A tryptophan on a β-strand was the landmark of this site, with small nonpolar residues and glutamates close by. It belonged to our target, the ribosomal protein S18-alanine N-acetyltransferase from Acidimicrobiia bacterium, and our binder was a 114-residue nanobody. All the structures and outcomes here were computed, and none was checked by experiment.

The target sequence: MAAPAVTVEIRPLTADDLDAVLAVEETSFVEPWSAGLFTAELAQPSRAYVAAIEDGRLCGYGGLMIVGEEATIVTLAVAPGRRQRGIASRLMVALIDQARARAVRHLTLEVRESNEAARLLYEKFGFEEAGVRKGYYRTEDAVVMWAVDIDSVDYERTVQAIRQEAT

The starting nanobody: QVQLVESGGGLVQAEGSLRLSCLVSGDVPSTYTMGWYRQAPGKQREFVARIGIGGTLNYADSVRGRFTISKDNSKKTLYLQMGSLQPEDTAVYYCRLLSDGIYWGQGTQVTVSS

Structure prediction before any mutation:
């Protein structure tokens, strides 16, 4: 069955989601974030976090840190076994919508050089590789990527095409 | 503190050519990408062309086949060769550098008369 066969809800992430977020963190990252870190993040007005819910269960999340007209995607995760079903794309659309609603014009992120799947996802959303931060991760370099002028008509067309693909 | 200075703009007849230059100076990052954007009066700034990591070239559909982006690393200069210019190409053209931040030049005016 072609994705999306099952309805995925995207909504704001709240403190009630923390146990589920931490479970995904432990299976998704070598250095998972702590409950304390997530709690601090959710308290910051400069942050915007979203959750992906499938069949009443959290299956992914993502977060932004917004500074002026720029924002950083600080995390993006999908639960194992739920990947390659368009959930990451839905989370990206929601983060971009949040950024645009807050007058963000440029998005940036860091991604492991070896993470080809994530880099391809970001390229689909108009991110371009801008540089490398050597040793940013303990075991490898980070690629810095930017999506410039996310408030443009051309960028809106890109996101709209992806949004229609996900429905 | 990266500095970007565009030059080469001016008035040109339709079907004519211009070459824009962007000199990169100051505290230049070890890795970066560059591109050209433009903004016509009353419109949003739009992408024109870029050179990505590894030298990959990308063009807006409206300029593909007419414009050529290139760079000379020894002169720290980005170029935009613009051919078959039309009045719709009239805009301020900006050089942009991406690295740990986004850096813009001051812009150079290109005006294409019919």
């Amino acid at each position: 069955m072609a994705a999306p066969a099952v309805t995925v809800e995207i909504r704001p992430l709240t403190a009630d989601d923390l146990d589920a977020v931490l479970a995904v963190e432990e299976t998704s990252f070598v250095e998972p974030w702590s409950a304390g870190l997530f709690t601090a993040e959710l308290a910051q007005p400069s942050r915007a976090y979203v959750a992906a819910i499938e069949d009443g269960r959290l299956c992914g999340y993502g977060g932004l840190m917004i500074v002026g007209e720029e924002a950083t995607i600080v995390t993006l995760a999908v639960a194992p076994g739920r990947r390659q079903r368009g959930i990451a794309s839905r989370l990206m659309v929601a983060l971009i919508d949040q950024a645009r609603a807050r007058a963000v014009r440029h998005l940036t992120l860091e991604v492991r050089e070896s993470n080809e799947a994530a880099r391809l996802l970001y390229e689909k959303f108009g991110f371009e590789e801008a540089g490398v931060r050597k040793g940013y991760y303990r075991t490898e370099d980070a690629v810095v990527m930017w999506a410039v002028d996310i408030d443009s008509v051309d960028y809106e067309r890109t996101v709209q095409a992806i949004r229609q693909e996900a429905t | 503190q990266v500095q970007l200075v565009e030059s080469g703009g001016g008035l040109v007849q339709a079907e004519g050519s211009l070459r824009l230059s962007c000199l990169v100076s100051g505290d230049v990052p070890s890795t970066y990408t560059m591109g050209w954007y433009r903004q016509a009066p009353g419109k949003q700034r739009e992408f024109v062309a870029r050179i990505g990591i590894g030298g990959t070239l990308n063009y807006a559909d409206s300029v593909r086949g007419r414009f050529t982006i290139s760079k000379d690393n020894s002169k720290k200069t980005l170029y935009l060769q613009m051919g078959s210019l039309q009045p719709e190409d009239t805009a301020v053209y900006y050089c942009r550098l991406l690295s740990d931040g986004i850096y813009w030049g001051q812009g150079t005016q290109v005006t294409v008369s019919s």

Numbering ran sequentially along each chain, without an antibody scheme. At the start, the binder's Leu98, Ser99 and Ile102 gathered around that tryptophan, Trp146, while its Arg50 and Arg96 formed salt bridges with target Glu128. Every mutation was made in the binder, on the best design so far, which I'll call the reference.

## Variant 1: Leu98Phe

Predicted binding after Leu98Phe was weaker. In CDR3, the leucine had nestled against target Glu128, Ala130, Trp146 and Val148. With phenylalanine, the nanobody could not be placed reliably. Both side chains are hydrophobic, so I suspect the larger, flat ring was the wrong shape. The starting design remained the reference.

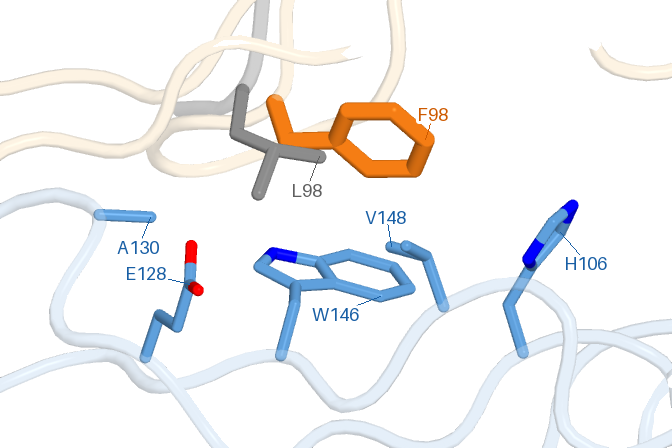
Leu98Phe, with the old side chain gray, the new one orange, and target His106, Glu128, Ala130, Trp146 and Val148 blue. Here and below, any dashes link polar atoms that lie close in one sampled model; a bond that most other predictions lack is treated as absent in the text.

## Variant 2: Ile53Met + Leu98Ile

Introducing Ile53Met + Leu98Ile decreased the binder's predicted affinity. Its Ile53, in CDR2, had rested against target Glu129 and Ala130, so both mutations altered existing packing. No trustworthy pose emerged, and this variant alone could not apportion the loss. Neither mutation was kept.

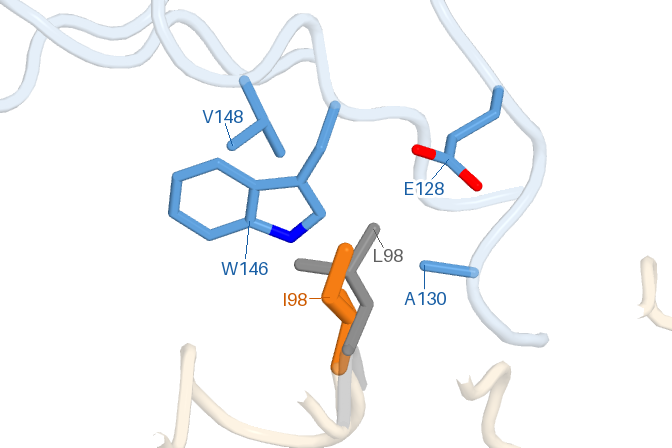
Leu98Ile, overlaid on the earlier design's pose, with target Glu128, Ala130, Trp146 and Val148.

## Variant 3: Tyr32Trp + Ser99Asp

Grafting Tyr32Trp + Ser99Asp onto the reference loosened its modelled grip. The binder's Tyr32, in CDR1, had only grazed target Ala130, while its Ser99 made a backbone hydrogen bond to target Trp146. Added bulk or added negative charge might have been responsible, but the new pose was too uncertain to tell. Both mutations were dropped.

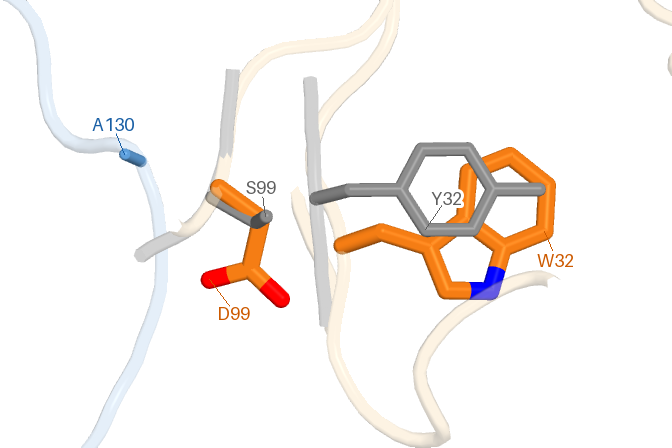
Tyr32Trp + Ser99Asp, with target Ala130.

## Variant 4: Asp100Glu

The prediction for Asp100Glu was a large improvement. The CDR3 aspartate had scarcely reached target Arg133 and Trp146, whereas glutamate lay against Arg133 and formed a salt bridge with it. The charge was unchanged, so the extra methylene probably supplied the necessary reach. The binder's framework residues Tyr37 and Trp104 also gained contact with target Val148. This became the reference.

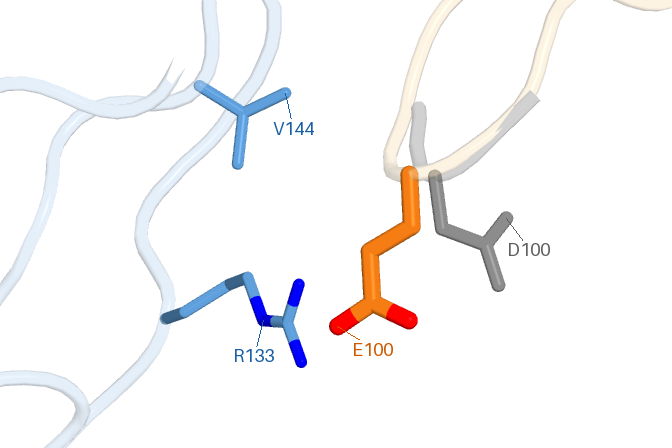
Asp100Glu, with target Arg133 and Val144.

## Variant 5: Gly54Tyr

In silico, Gly54Tyr hardly altered the expected affinity. The CDR2 glycine had no lasting contact, while tyrosine leaned on target Glu113 and hydrogen-bonded to it. The binder's Thr31 and Thr33 gained contacts too, but its Tyr37 left target Val148, and its Gln44 lost a hydrogen bond to the backbone of target Asp151. Gains and losses may have cancelled, and the reference stood.

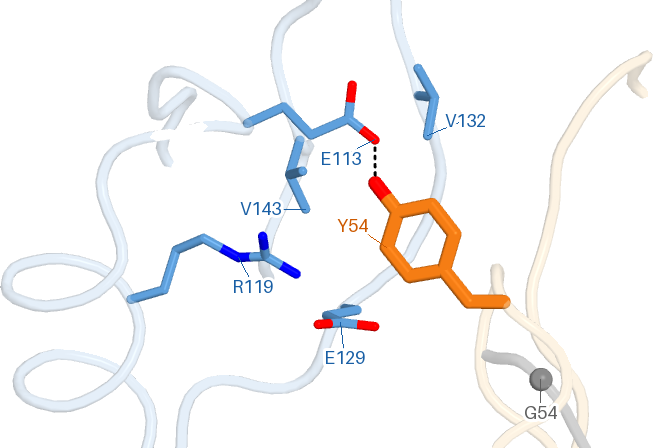
Gly54Tyr, with target Glu113, Arg119, Glu129, Val132 and Val143.

## Variant 6: Thr33Ser + Ile53Leu

Thr33Ser + Ile53Leu was predicted to make the nanobody bind better. In CDR1, threonine had rested on target Ala130; serine instead hydrogen-bonded to target Glu128 and paired backbone to backbone with Ala130. At binder position 53, packing shifted from target Glu129 to Ala130 and Gly131, and the binder's Thr31 also reached Gly131.

Both mutations removed a branch near the backbone, perhaps letting the loops settle closer to the target's strand. Neither could be credited alone, and both were carried forward.

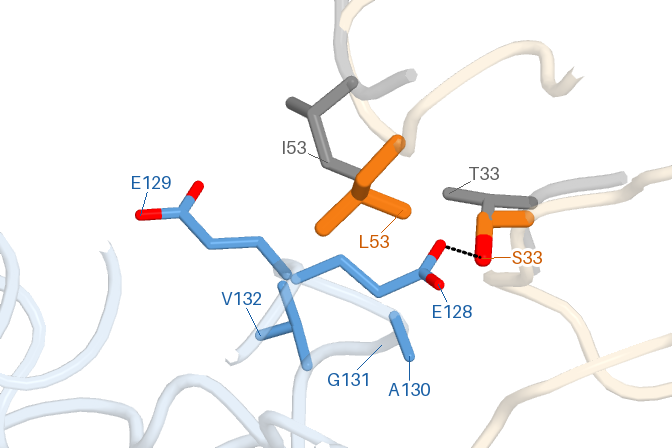
Thr33Ser + Ile53Leu, with target residues Glu128 through Val132.

## Variant 7: Gly101Ala + Ile102Gln

Computed binding after Gly101Ala + Ile102Gln was far weaker. In CDR3, position 101 only brushed target Trp146, before and after. Its neighbour Ile102 had covered target His106, Trp146 and Val148; glutamine gained a hydrogen bond to target Glu70 but let go of Val148. A polar amide was plausibly a poor trade for hydrophobic packing, although losing glycine might also have strained the loop. The pair was discarded.

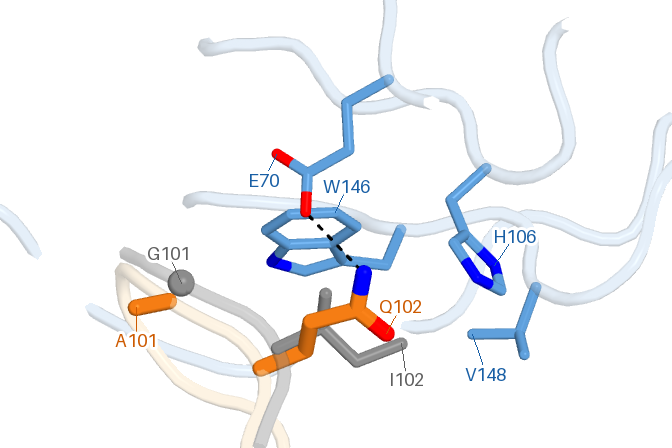
Gly101Ala + Ile102Gln, with target Glu70, His106, Trp146 and Val148.

## Variant 8: Ser30Asp + Leu57Ile

Introducing Ser30Asp + Leu57Ile left predicted affinity essentially unchanged. These positions, in CDR1 and CDR2 respectively, made no persistent contact with the target before or after, which probably explained the indifference. The reference stayed as it was.

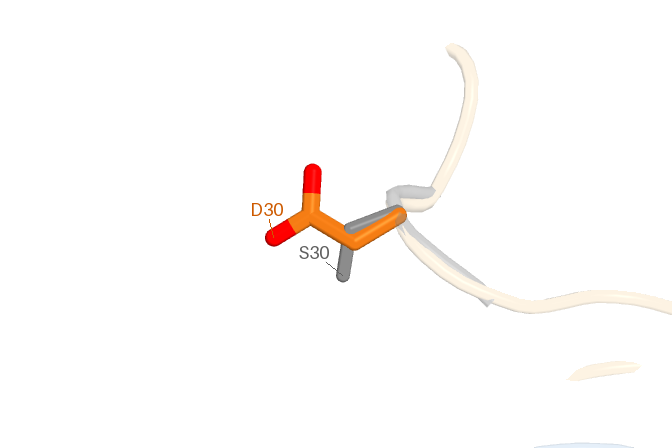
Ser30Asp, with no target residue near enough to be drawn.

## Variant 9: Leu53Ile + Ser99Ala

Adding Leu53Ile + Ser99Ala to the reference loosened its predicted grip. Alanine preserved the backbone hydrogen bond to target Trp146. Isoleucine, however, met target Glu129 and Ala130 where leucine had met Ala130 and Gly131. The binder's Thr31 also lost Gly131, and its Ser33 lost the backbone pairing with Ala130. That pointed toward position 53 without proving it, and neither mutation was retained.

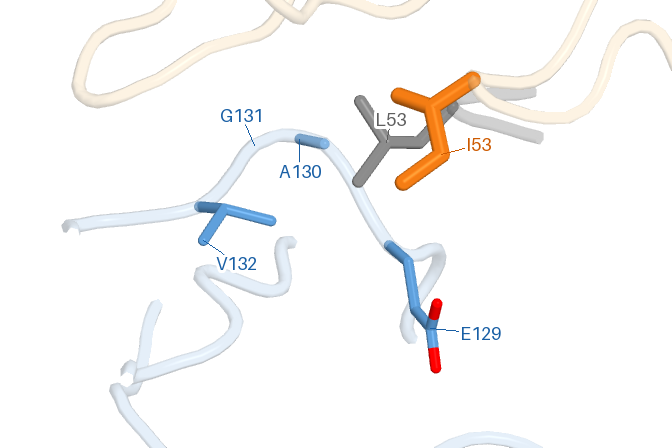
Leu53Ile, with target Glu129, Ala130, Gly131 and Val132.

## Variant 10: Leu98Ile

The computed verdict on Leu98Ile was a large setback. Leucine's fit against target Glu128, Ala130, Trp146 and Val148 gave way to a complex with no dependable arrangement. This mutation stood alone and merely moved a branch, suggesting that the site was sensitive to shape even at equal size. Leucine stayed.

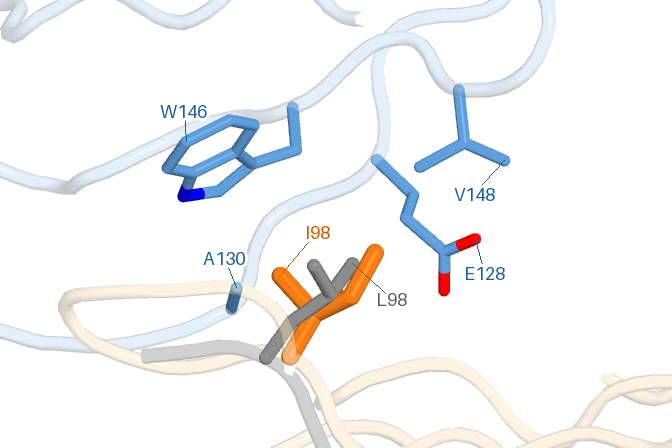
Leu98Ile, with target Glu128, Ala130, Trp146 and Val148.

## Variant 11: Ser33Thr + Leu98Phe

In silico, Ser33Thr + Leu98Phe sharply lowered the expected affinity. It replaced both the serine bonded to target Glu128 and Ala130 and the leucine beside target Trp146, leaving no reliable pose to inspect. Phenylalanine had already been unfavorable alone, so it probably contributed; threonine's share was unknown. The reference held.

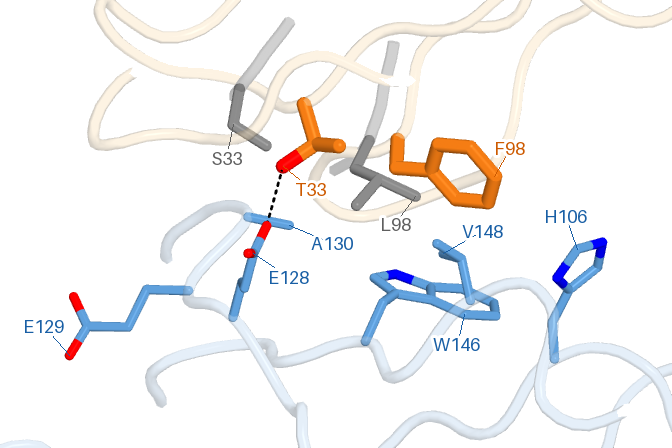
Ser33Thr + Leu98Phe, with target residues including Glu128, Ala130, Trp146 and Val148.

## Variant 12: Glu100Phe + Gly101Asn

Glu100Phe + Gly101Asn made the nanobody a better predicted binder. Phenylalanine gave up the salt bridge to target Arg133 but spread across target Gly131, Val132, Arg133 and Val144. A ring can lie along a strand and an arginine's hydrocarbon stem, and that broader contact may have outweighed the lost charge pair.

Asparagine, like glycine, only skimmed target Trp146, while the binder's Ser33 exchanged its backbone bond with target Ala130 for packing. Both mutations entered the reference.

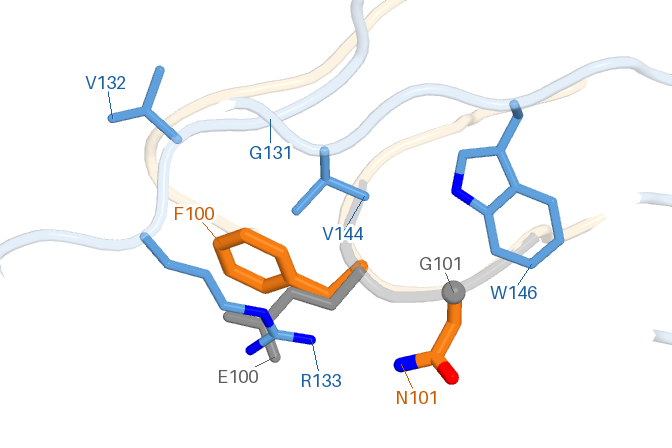
Glu100Phe + Gly101Asn, with target Gly131, Val132, Arg133, Val144 and Trp146.

## Variant 13: Gly54Tyr + Asn101Gly

Modelled binding after Gly54Tyr + Asn101Gly was about the same. Tyrosine added contact with target Glu129, again without evident benefit, and binder position 101 remained at the fringe of target Trp146. Unless the mutations offset each other, asparagine mattered little, hinting that phenylalanine drove the preceding gain. The reference was unchanged.

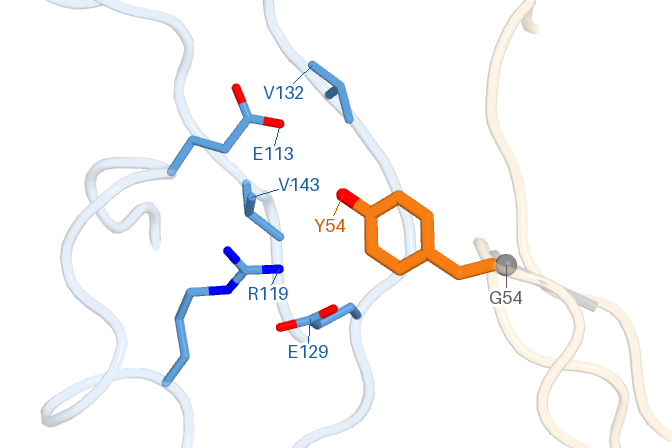
Gly54Tyr, with target residues including Glu113, Glu129 and Val132.

## Variant 14: Leu53Ile + Phe100Glu

Introducing Leu53Ile + Phe100Glu decreased computed affinity. Glutamate restored the salt bridge to target Arg133 but surrendered the ring's contacts with target Gly131, Val132 and Val144. Binder positions 53 and 31 also lost Gly131. Thinner coverage of this strand seemed the likely cause, with either mutation a possible contributor, and both were rejected.

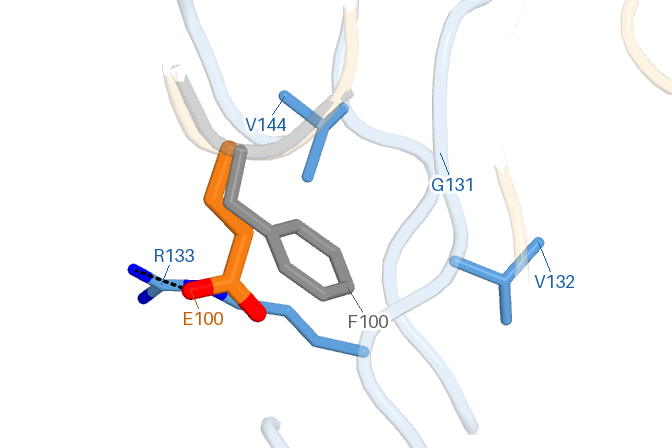
Phe100Glu, with target Gly131, Val132, Arg133 and Val144.

## Variant 15: Tyr32Ala + Leu53Tyr

Grafting Tyr32Ala + Leu53Tyr onto the reference greatly loosened its predicted grip. The new tyrosine touched target Glu129, Ala130 and Gly131, as leucine had in the reference, but CDR1 lost ground. Alanine gave up a faint contact with target Ala130, the binder's Ser33 stopped packing there, and its Thr31 lost both target Gly131 and its hydrogen bond to the backbone of target Val132. Perhaps Tyr32 had braced the loop, or Tyr53 crowded it. Neither mutation was kept.

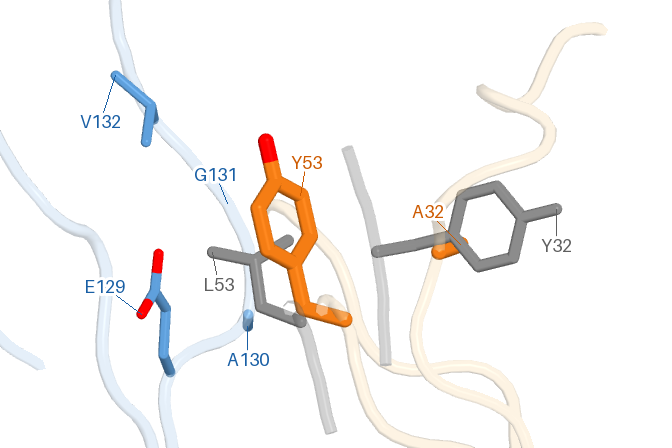
Tyr32Ala + Leu53Tyr, with target Glu129, Ala130, Gly131 and Val132.

## What this target wanted

The overall best was variant 12, carrying Thr33Ser + Ile53Leu + Asp100Phe + Gly101Asn relative to the start. It was predicted to bind far better than the starting nanobody, with a confidently modelled interface.

Its sequence: QVQLVESGGGLVQAEGSLRLSCLVSGDVPSTYSMGWYRQAPGKQREFVARIGLGGTLNYADSVRGRFTISKDNSKKTLYLQMGSLQPEDTAVYYCRLLSFNIYWGQGTQVTVSS

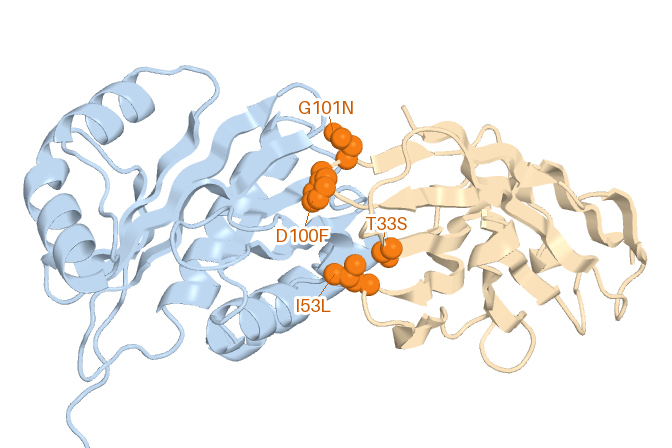
The final complex, with the target pale blue, the binder pale orange, and side chains differing from the start as orange spheres.

So what should you take away? Around target Trp146 and Val148, the predictions favored aliphatic binder residues: specifically leucine at 98, and probably isoleucine at 102. Near target Arg133, they favored reach and breadth at binder position 100, where glutamate beat aspartate and phenylalanine, accompanied by Asn101, did better still. Along the target strand from Glu128 to Val132, they favored the binder's Ser33 and Leu53 together, with its Thr31 bonded to the strand's backbone.

Salt bridges from binder Arg50 and Arg96 to target Glu128, and from binder Arg45 to target Asp149, rounded out the interface, along with framework contacts from Tyr37, Gln44 and Trp104, though none of these was varied.

In the binder, the predictions argued against isoleucine or phenylalanine at 98 and, more tentatively because the mutations came in pairs, against a polar residue at 102 or replacing Tyr32 or Leu53. Changes at 30, 54 and 57 offered no predicted advantage.